An arginine on a short strand sat at the heart of this site, flanked by small and hydrophobic residues. It belonged to the target, a bacterial glycoside hydrolase family 13 N-terminal domain-containing protein, possibly represented here by just one domain.

Target sequence: MSSNVTIGSSAPLGATVQPSGVNFSVYSKNVSLVELLLFDSEDDIKPARVIALDAQKNRTYHYWHVLVPGLEPGQLYGFRATGEFNPKQGLRGRRAAVRPG

The binder was an antibody Fv, numbered sequentially along each chain.

Starting sequences: VH: QVQLVQSGAEVKKPGASVKVSCKASGYTFTGFSISWVRQAPGQGIEWMGWINAGDGDTNYAQKVQGRVTMTTDRSTSTAYMDLRSLRSDDTAVYYCARQKIILPGDYSNGDPFGVWGQGTTVTVSS VL: DVVMTQSPLSLPVTLGQPASISCRSSQSLLNIYGYTNLNWFQQRPGQSPRRLIYKVSNRDSGVPDRFSGSGSGTDFTLKISRVEAEDVGFYYCMQASLEQYTFGGGTKVEIK

Folding the sequences together gives this model.
């Protein structure tokens, strides 16, 4: 298994500024896919960037996590999850901003 | 301010090598990739490859694969492009440009080349 | 590799008139998630390239609103609503949607 610094950590929850980037962690149970959504503006409907998290590398228990290099405080983000029994359960409109560390 | 400053002009003979540097400032160097492009006199722009300053991963243009090596020095926030076995048609201005690091599962590919170096003229002549 | 074809190669323009530059890719730049990484750069004589437009239609910071980008799939356009003297130079499209990035051949804009 090759090392991957972008795997990130399951804690703390939310967005955590680190020297190499921002670590994201979200709790989501009974889902097969979690996507990190990055936005340029509060008013944008479509994310500027979508990062699909790998269920094998980017999940610890029910915590989905990733470290994204080069992000700064103020970055707008959200998560979208897809369950086994339900179509996508979007988190659109539940955006947050990365807080200064 | 974000800035990329390149090394000075080079004159080389065919068969030699050239190593161009690109010093970054004003941002976290290891959080981004650096692309290299070139422009022959009176011609368009050709992409040569990128290097991820965070992990050293590279992606070279097929046309220069095997002749180019891209490296970084994290302690000086500097990217390097080493082009070997020079030919006269390698005469060009070489530019570095910053781009976002592409992650596995990343669908958008970032927004490349928002910041450019000033260029380095490399002349290959007998 | 994806081939990016620009037209026209030379575009003589009258000051204050609109100008339009076409860029066509040899394959669709739309990925399965609906994203297209098609960009436009300006290079004034003797200068480094400067990004004007990213992701088809997003104007970069400090770029005048007379510049606009549009298109989808394989066909893309850069428009200048009213050409000014400072707009002289070369314009390049570039795709970064695929692993091998490619530029168009360029369009020279000059005042007639």
């Amino acid at each position: 298994m090759s090392s991957n610094v972008t795997i990130g950590s399951s804690a703390p929850l939310g967005a955590t500024v680190q020297p190499s980037g921002v670590n994201f962690s979200v709790y989501s149970k009974n889902v097969s896919l979690v996507e990190l959504l990055l936005f340029d503006s509060e008013d944008d409907i479509k994310p500027a960037r979508v990062i699909a998290l790998d269920a094998q590398k980017n999940r610890t228990y029910h915590y989905w996590h990733v470290l994204v290099p080069g992000l700064e405080p103020g970055q707008l983000y959200g998560f979208r999850a897809t369950g086994e029994f339900n179509p996508k359960q979007g988190l659109r409109g539940r955006r947050a901003a990365v807080r200064p560390g | 301010q974000v800035q990329l400053v390149q090394s000075g002009a080079e004159v080389k003979k065919p068969g030699a090598s050239v190593k161009v540097s690109c010093k970054a400032s004003g941002y976290t160097f290891t959080g981004f990739s650096i692309s290299w492009v070139r422009q022959a006199p009176g011609q368009g722009i050709e992409w040569m490859g990128w290097i991820n300053a965070g992990d050293g991963d590279t992606n070279y243009a097929q046309k220069v694969q095997g002749r180019v090596t891209m490296t970084t020095d994290r302690s000086t926030s500097t990217a390097y492009m080493d082009l070997r076995s020079l030919r006269s048609d390698d005469t060009a201005v070489y530019y570095c440009a910053r781009q976002k690091i592409i992650l596995p599962g990343d669908y958008s590919n970032g927004d490349p080349f928002g910041v450019w170096g000033q260029g380095t003229t490399v002349t290959v002549s007998s | 590799d994806v081939v990016m074809t620009q037209s026209p190669l030379s575009l003589p323009v009258t000051l204050g008139q609109p100008a339009s530059i076409s860029c066509r890719s040899s394959q669709s730049l739309l990925n399965i998630y609906g994203y297209t990484n098609l960009n436009w750069f300006q290079q004034r004589p003797g200068q480094s390239p400067r990004r004007l437009i990213y992701k088809v239609s997003n104007r970069d910071s400090g770029v005048p609103d007379r510049f606009s980008g549009s298109g989808s799939g394989t066909d893309f356009t850069l428009k200048i609503s009213r050409v000014e003297a400072e707009d002289v130079g070369f314009y390049y499209c570039m795709q970064a949607s695929l692993e091998q990035y490619t530029f168009g051949g360029g369009t020279k804009v000059e005042i007639k």

The heavy CDR-H3 loop lay along the target's Arg49 to Ala52, with light-chain loops alongside. Each mutant was compared with the parent sequence, the best design up to that point. All structures and outcomes here were computed, and none came from an assay.

## Heavy Asp106 to tyrosine

The first mutant had tyrosine in place of heavy Asp106, which formed a salt bridge with target Arg49 and rested against it and Ile51. It underperformed badly in silico. No reliable pose emerged, perhaps because a bulky, neutral ring could not replace the charge pairing.

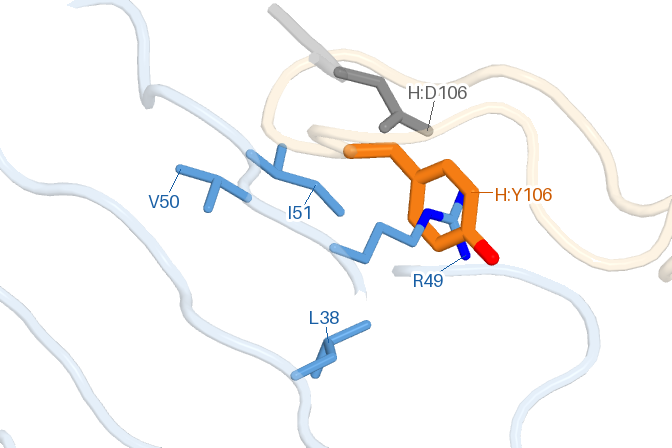
Tyrosine in place of heavy Asp106, overlaid on the parent's pose near target Arg49 and Ile51, with the old side chain gray, the new one orange and the target blue. Here and below, any dashes link polar atoms that lie close in one sampled model; some don't hold up in repeat predictions, and the text doesn't count them.

## Heavy Leu103, Pro104 and Asp106

Valines went in place of heavy Leu103 and Pro104, and alanine in place of heavy Asp106. The leucine had nestled against target Thr6, Val68 and Pro69, the proline had grazed Thr6, Ile51 and Ala52, and the aspartate had paired with Arg49. The modelled interface deteriorated sharply. Its geometry became uncertain, and no single mutation could be blamed.

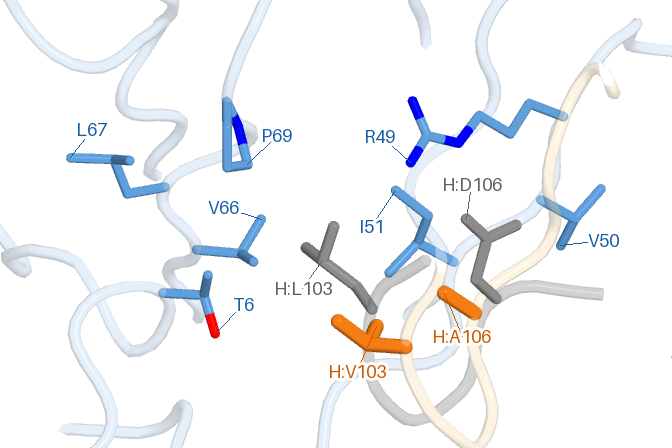
Valine at heavy 103 and alanine at heavy 106, overlaid on the parent's pose near target Thr6, Arg49 and Pro69.

## Heavy Leu103 to tyrosine

Tyrosine in place of heavy Leu103 changed the contact with target Thr6, Val68 and Pro69. This mutant fell far behind in silico and had no dependable pose. The patch may have suited a compact aliphatic side chain better than a long, polar-tipped ring.

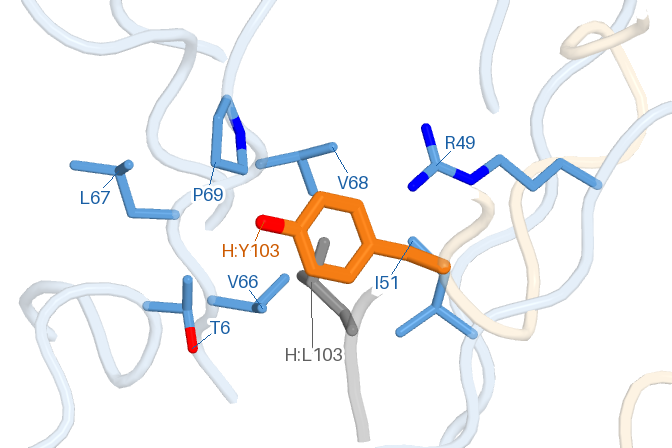
Tyrosine in place of heavy Leu103, overlaid on the parent's pose near target Thr6, Val68 and Pro69.

## Heavy Asp106 to phenylalanine

Phenylalanine went in place of heavy Asp106, the partner of target Arg49. The mutant underperformed by a wide margin in silico. It could not be placed with confidence, suggesting that tyrosine's hydroxyl had not been the main problem.

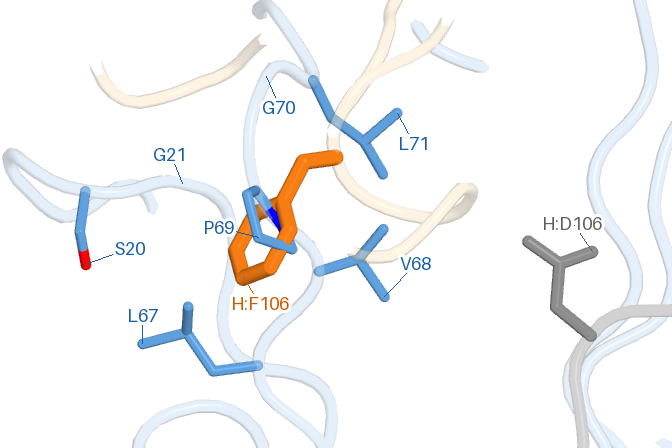
Phenylalanine in place of heavy Asp106, overlaid on the parent's pose, with target Ser20, Gly21 and Leu67 to Leu71 drawn.

## Heavy Phe32 to asparagine

In CDR-H1, asparagine went in place of heavy Phe32, whose ring lay against target Gly70. The modelled interface deteriorated severely, leaving no trustworthy pose. Glycine leaves its backbone exposed, and a flat ring probably covered it better than a small amide could.

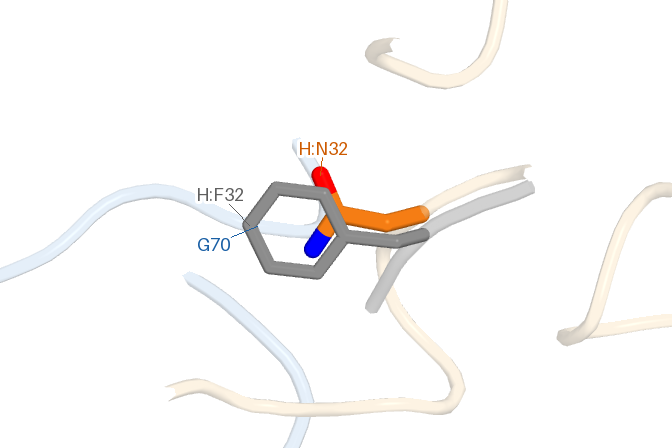
Asparagine in place of heavy Phe32, beside target Gly70.

## Heavy Ile102 to proline

This mutant carried proline in place of heavy Ile102, a CDR-H3 residue without steady target contact. It underperformed in silico. Proline made no steady contact either. Heavy Tyr107 gained a hydrogen bond to target Glu35, but light Gly34 and Tyr35 lost theirs to Lys46 and Pro47. Proline's constrained backbone may have shifted how the antibody sat.

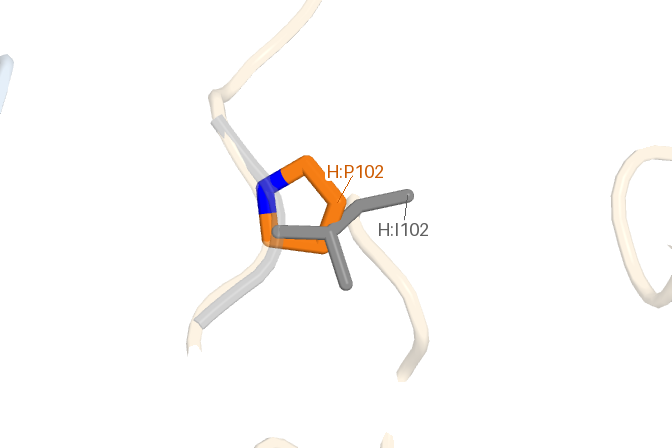
Proline in place of heavy Ile102, with no target residue near enough to draw.

## Heavy Gly31 and Leu103, light Gly34

Arginine went in place of heavy Gly31, phenylalanine in place of heavy Leu103, and histidine in place of light Gly34. On the target, Gly31 had brushed Ser20, Pro69 and Gly70, Leu103 had met Thr6, Val68 and Pro69, and Gly34's backbone had hydrogen-bonded to Lys46. The combination greatly underperformed in silico. No convincing pose remained, and any of the larger side chains might have caused crowding.

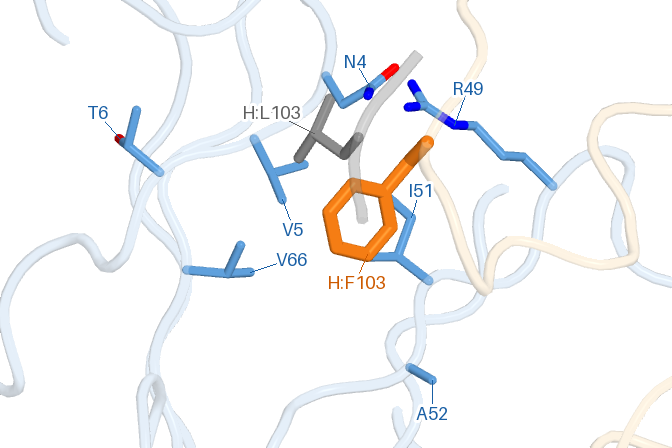
Phenylalanine in place of heavy Leu103, near target Thr6, Ile51 and Val66.

## Heavy Asp106 to serine

Serine in place of heavy Asp106 put a small polar group where the salt bridge to target Arg49 had been. The modelled interface deteriorated markedly, with no settled pose. Bulk could not explain this result, so the likeliest common cause at this position was the missing negative charge.

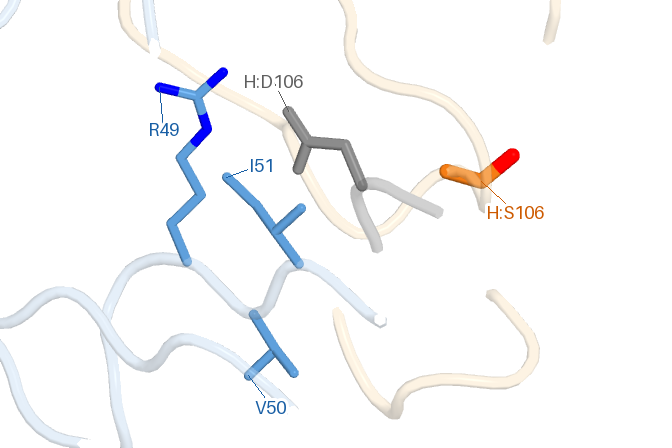
Serine in place of heavy Asp106, overlaid on the parent's pose near target Arg49, Val50 and Ile51.

## Heavy Tyr107 to tryptophan

Tryptophan went in place of heavy Tyr107, which touched target Val50 and Ala52 and shared a backbone hydrogen bond with Val50. The parent sequence outperformed this mutant in silico. The backbone bond survived but the packing did not, so the larger ring probably fitted less well.

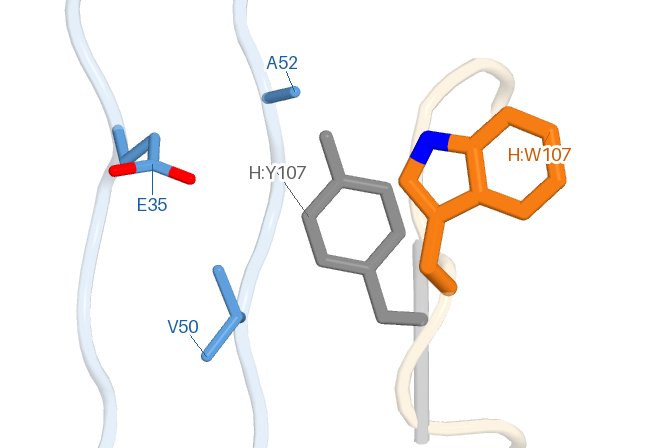
Tryptophan in place of heavy Tyr107, near target Glu35, Val50 and Ala52.

## Heavy Asn109 to glycine

The next mutation put glycine in place of heavy Asn109, which had no lasting target contact. The modelled interface improved, and this mutant became the parent sequence. Glycine only skimmed target Arg49, and heavy Ser108 stopped packing there, but heavy Tyr107 now touched and hydrogen-bonded to target Glu35. Extra backbone freedom may have helped the loop settle.

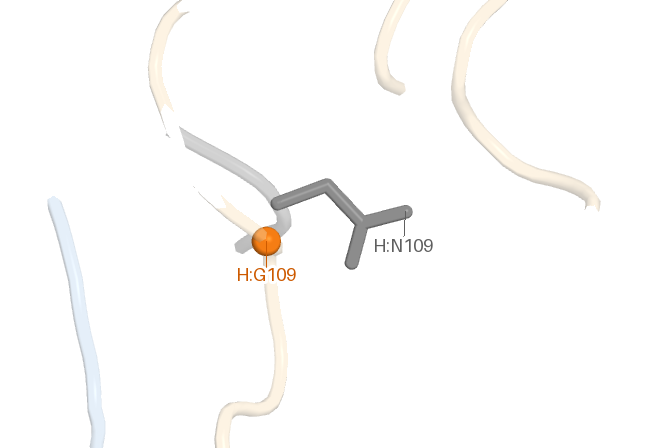
Glycine in place of heavy Asn109, with no target residue near enough to draw.

## Heavy Asp55 and Asp111, light Tyr35

Asparagine went in place of heavy Asp55, glycine in place of heavy Asp111, and phenylalanine in place of light Tyr35. Asp55 had grazed the target's N-terminus, and Asp111 had no steady contact. Tyr35 had touched target Lys46 and Val50 and hydrogen-bonded to Pro47's backbone.

The mutant underperformed heavily in silico. Light Phe35 made no steady contact, heavy Tyr107 stopped packing on target Glu35, and light Tyr54 lost a hydrogen bond to target Asp40. Which mutation drove this was unclear.

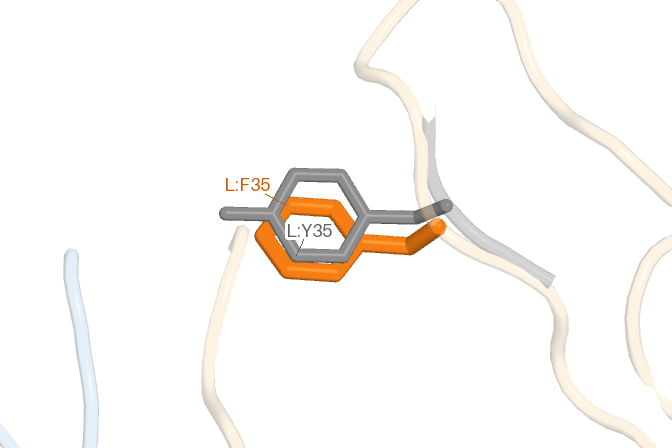
Phenylalanine in place of light Tyr35, with the parent overlaid on the new pose and no target residue near enough to draw.

## Heavy Phe32 to leucine

Leucine in place of heavy Phe32 kept a hydrophobic side chain opposite target Gly70. The modelled interface deteriorated greatly. Leucine hardly reached the glycine, which, together with the asparagine result, pointed to a need for the ring's breadth.

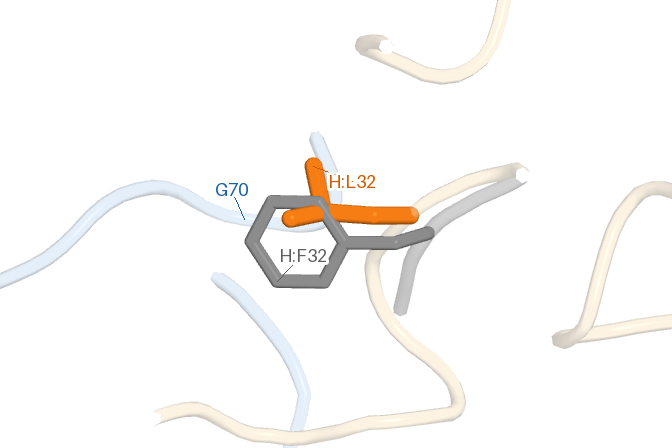
Leucine in place of heavy Phe32, beside target Gly70.

## Heavy Gly31, Phe32 and Gly105

This mutant had lysine in place of heavy Gly31, asparagine in place of heavy Phe32, and alanine in place of heavy Gly105. Gly31 had brushed target Pro69 and Gly70, Phe32 had covered Gly70, and Gly105 had shared a backbone hydrogen bond with target Ala52. It fell far short in silico, without a reliable pose. The asparagine had been damaging alone, so little could be inferred about the other mutations.

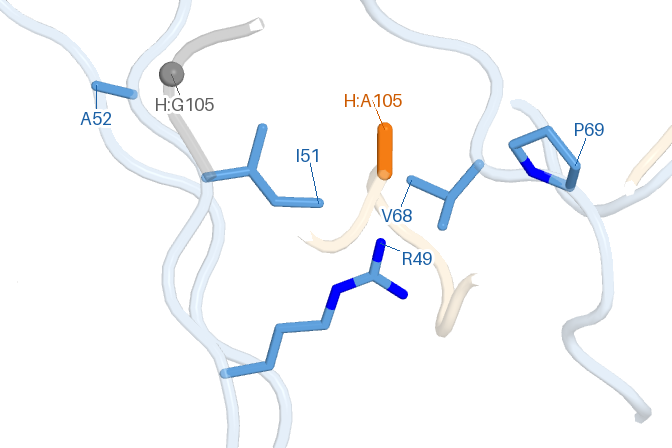
Alanine in place of heavy Gly105, overlaid on the parent's pose near target Ile51 and Ala52.

## Heavy Ser108 to glycine

Glycine went in place of heavy Ser108, which by now hydrogen-bonded to the backbone of target Ala48. The mutant outperformed the parent sequence in silico and replaced it.

Glycine merely grazed target Ala48 and Arg49. Light Tyr33 gained a hydrogen bond to target Glu35 as heavy Tyr107 let go of it, and heavy Thr28 met target Ser20. Heavy Asp106 shifted its packing from Arg49 to Ile51 while keeping the salt bridge. A more flexible loop plausibly allowed this rearrangement.

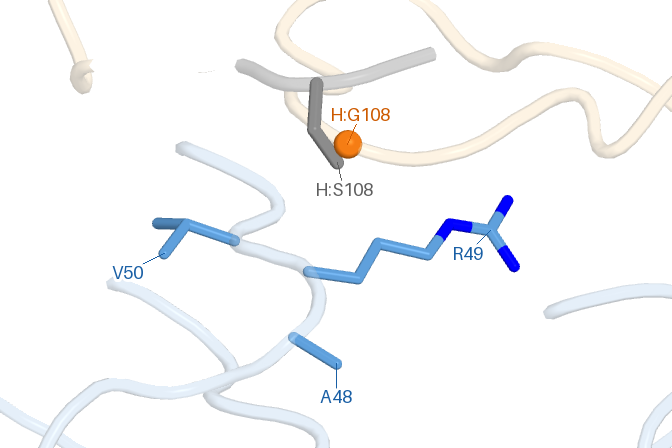
Glycine in place of heavy Ser108, near target Ala48, Arg49 and Val50.

## Light Tyr33 to lysine

In CDR-L1, lysine went in place of light Tyr33, which hydrogen-bonded to target Glu35 and lay against it and Val50. The modelled interface deteriorated steeply, and the pose became uncertain. Lysine could in principle pair with the glutamate, but probably could not replace the ring's packing.

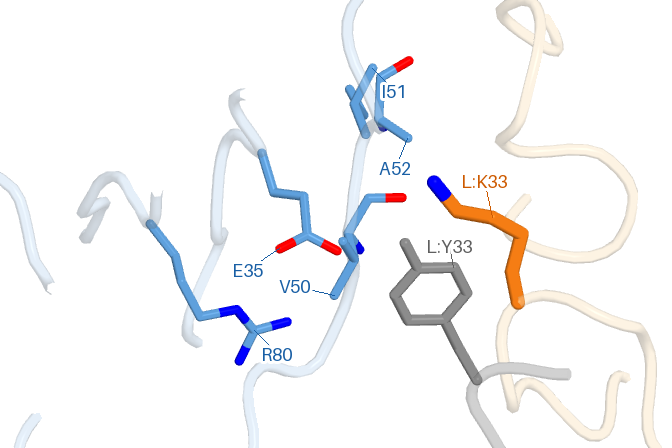
Lysine in place of light Tyr33, overlaid on the parent's pose near target Glu35, Val50 and Arg80.

## Heavy Lys100, light Asn31 and Tyr35

Arginine went in place of heavy Lys100, aspartate in place of light Asn31, and phenylalanine in place of light Tyr35. Only the tyrosine had made steady contact, touching target Lys46, Pro47, Ala48 and Val50 and hydrogen-bonding to Pro47's backbone. This mutant outperformed in silico and became the parent sequence.

Light Phe35 lay against target Ala48, Arg49 and Val50, while light Gly34 lost its bond to Lys46. Heavy Arg100 met target Arg49 despite their like charges, as stacked arginines sometimes do. Light Asp31 made no steady contact. No mutation could be credited alone, and Phe35 had also appeared in a much poorer combination.

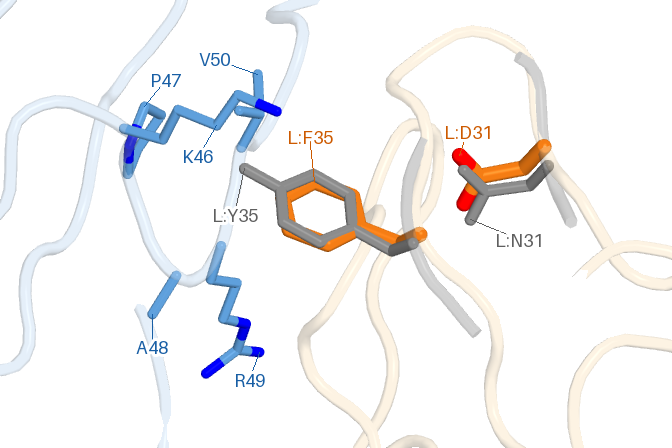
Phenylalanine in place of light Tyr35 and aspartate in place of light Asn31, with target Lys46 to Val50 drawn.

## What the predictions favored

The best design carried heavy Arg100, Gly108 and Gly109 with light Asp31 and Phe35. It far outperformed the starting antibody in silico, with a confidently predicted interface.

Final sequences: VH: QVQLVQSGAEVKKPGASVKVSCKASGYTFTGFSISWVRQAPGQGIEWMGWINAGDGDTNYAQKVQGRVTMTTDRSTSTAYMDLRSLRSDDTAVYYCARQRIILPGDYGGGDPFGVWGQGTTVTVSS VL: DVVMTQSPLSLPVTLGQPASISCRSSQSLLDIYGFTNLNWFQQRPGQSPRRLIYKVSNRDSGVPDRFSGSGSGTDFTLKISRVEAEDVGFYYCMQASLEQYTFGGGTKVEIK

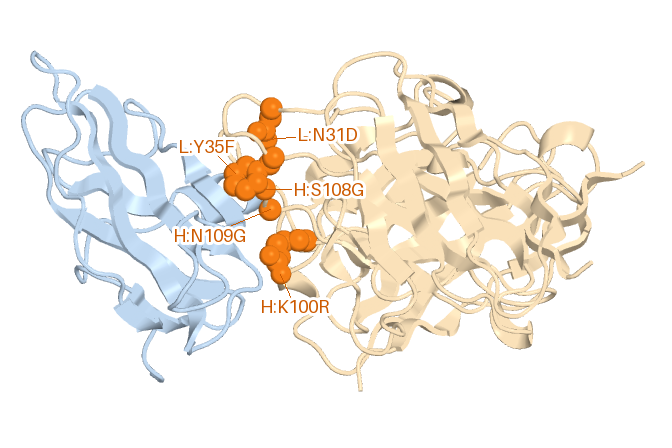
The final complex, with the target pale blue, the binder pale orange and side chains that differ from the start as orange spheres.

The predictions favored an acidic side chain at heavy 106 facing target Arg49, leucine at heavy 103 against Thr6, Val68 and Pro69, and phenylalanine at heavy 32 over Gly70. They also favored tyrosine at light 33 beside target Glu35 and Val50, and tyrosine over tryptophan at heavy 107. Backbone hydrogen bonds from heavy Ile101, Gly105 and Tyr107 held CDR-H3 along the target strand, and glycines were preferred just beyond, at heavy 108 and 109.

The changes to avoid, by these predictions, were neutralizing heavy Asp106, removing the rings at heavy 32 or light 33, and putting tyrosine at heavy 103 or proline at heavy 102.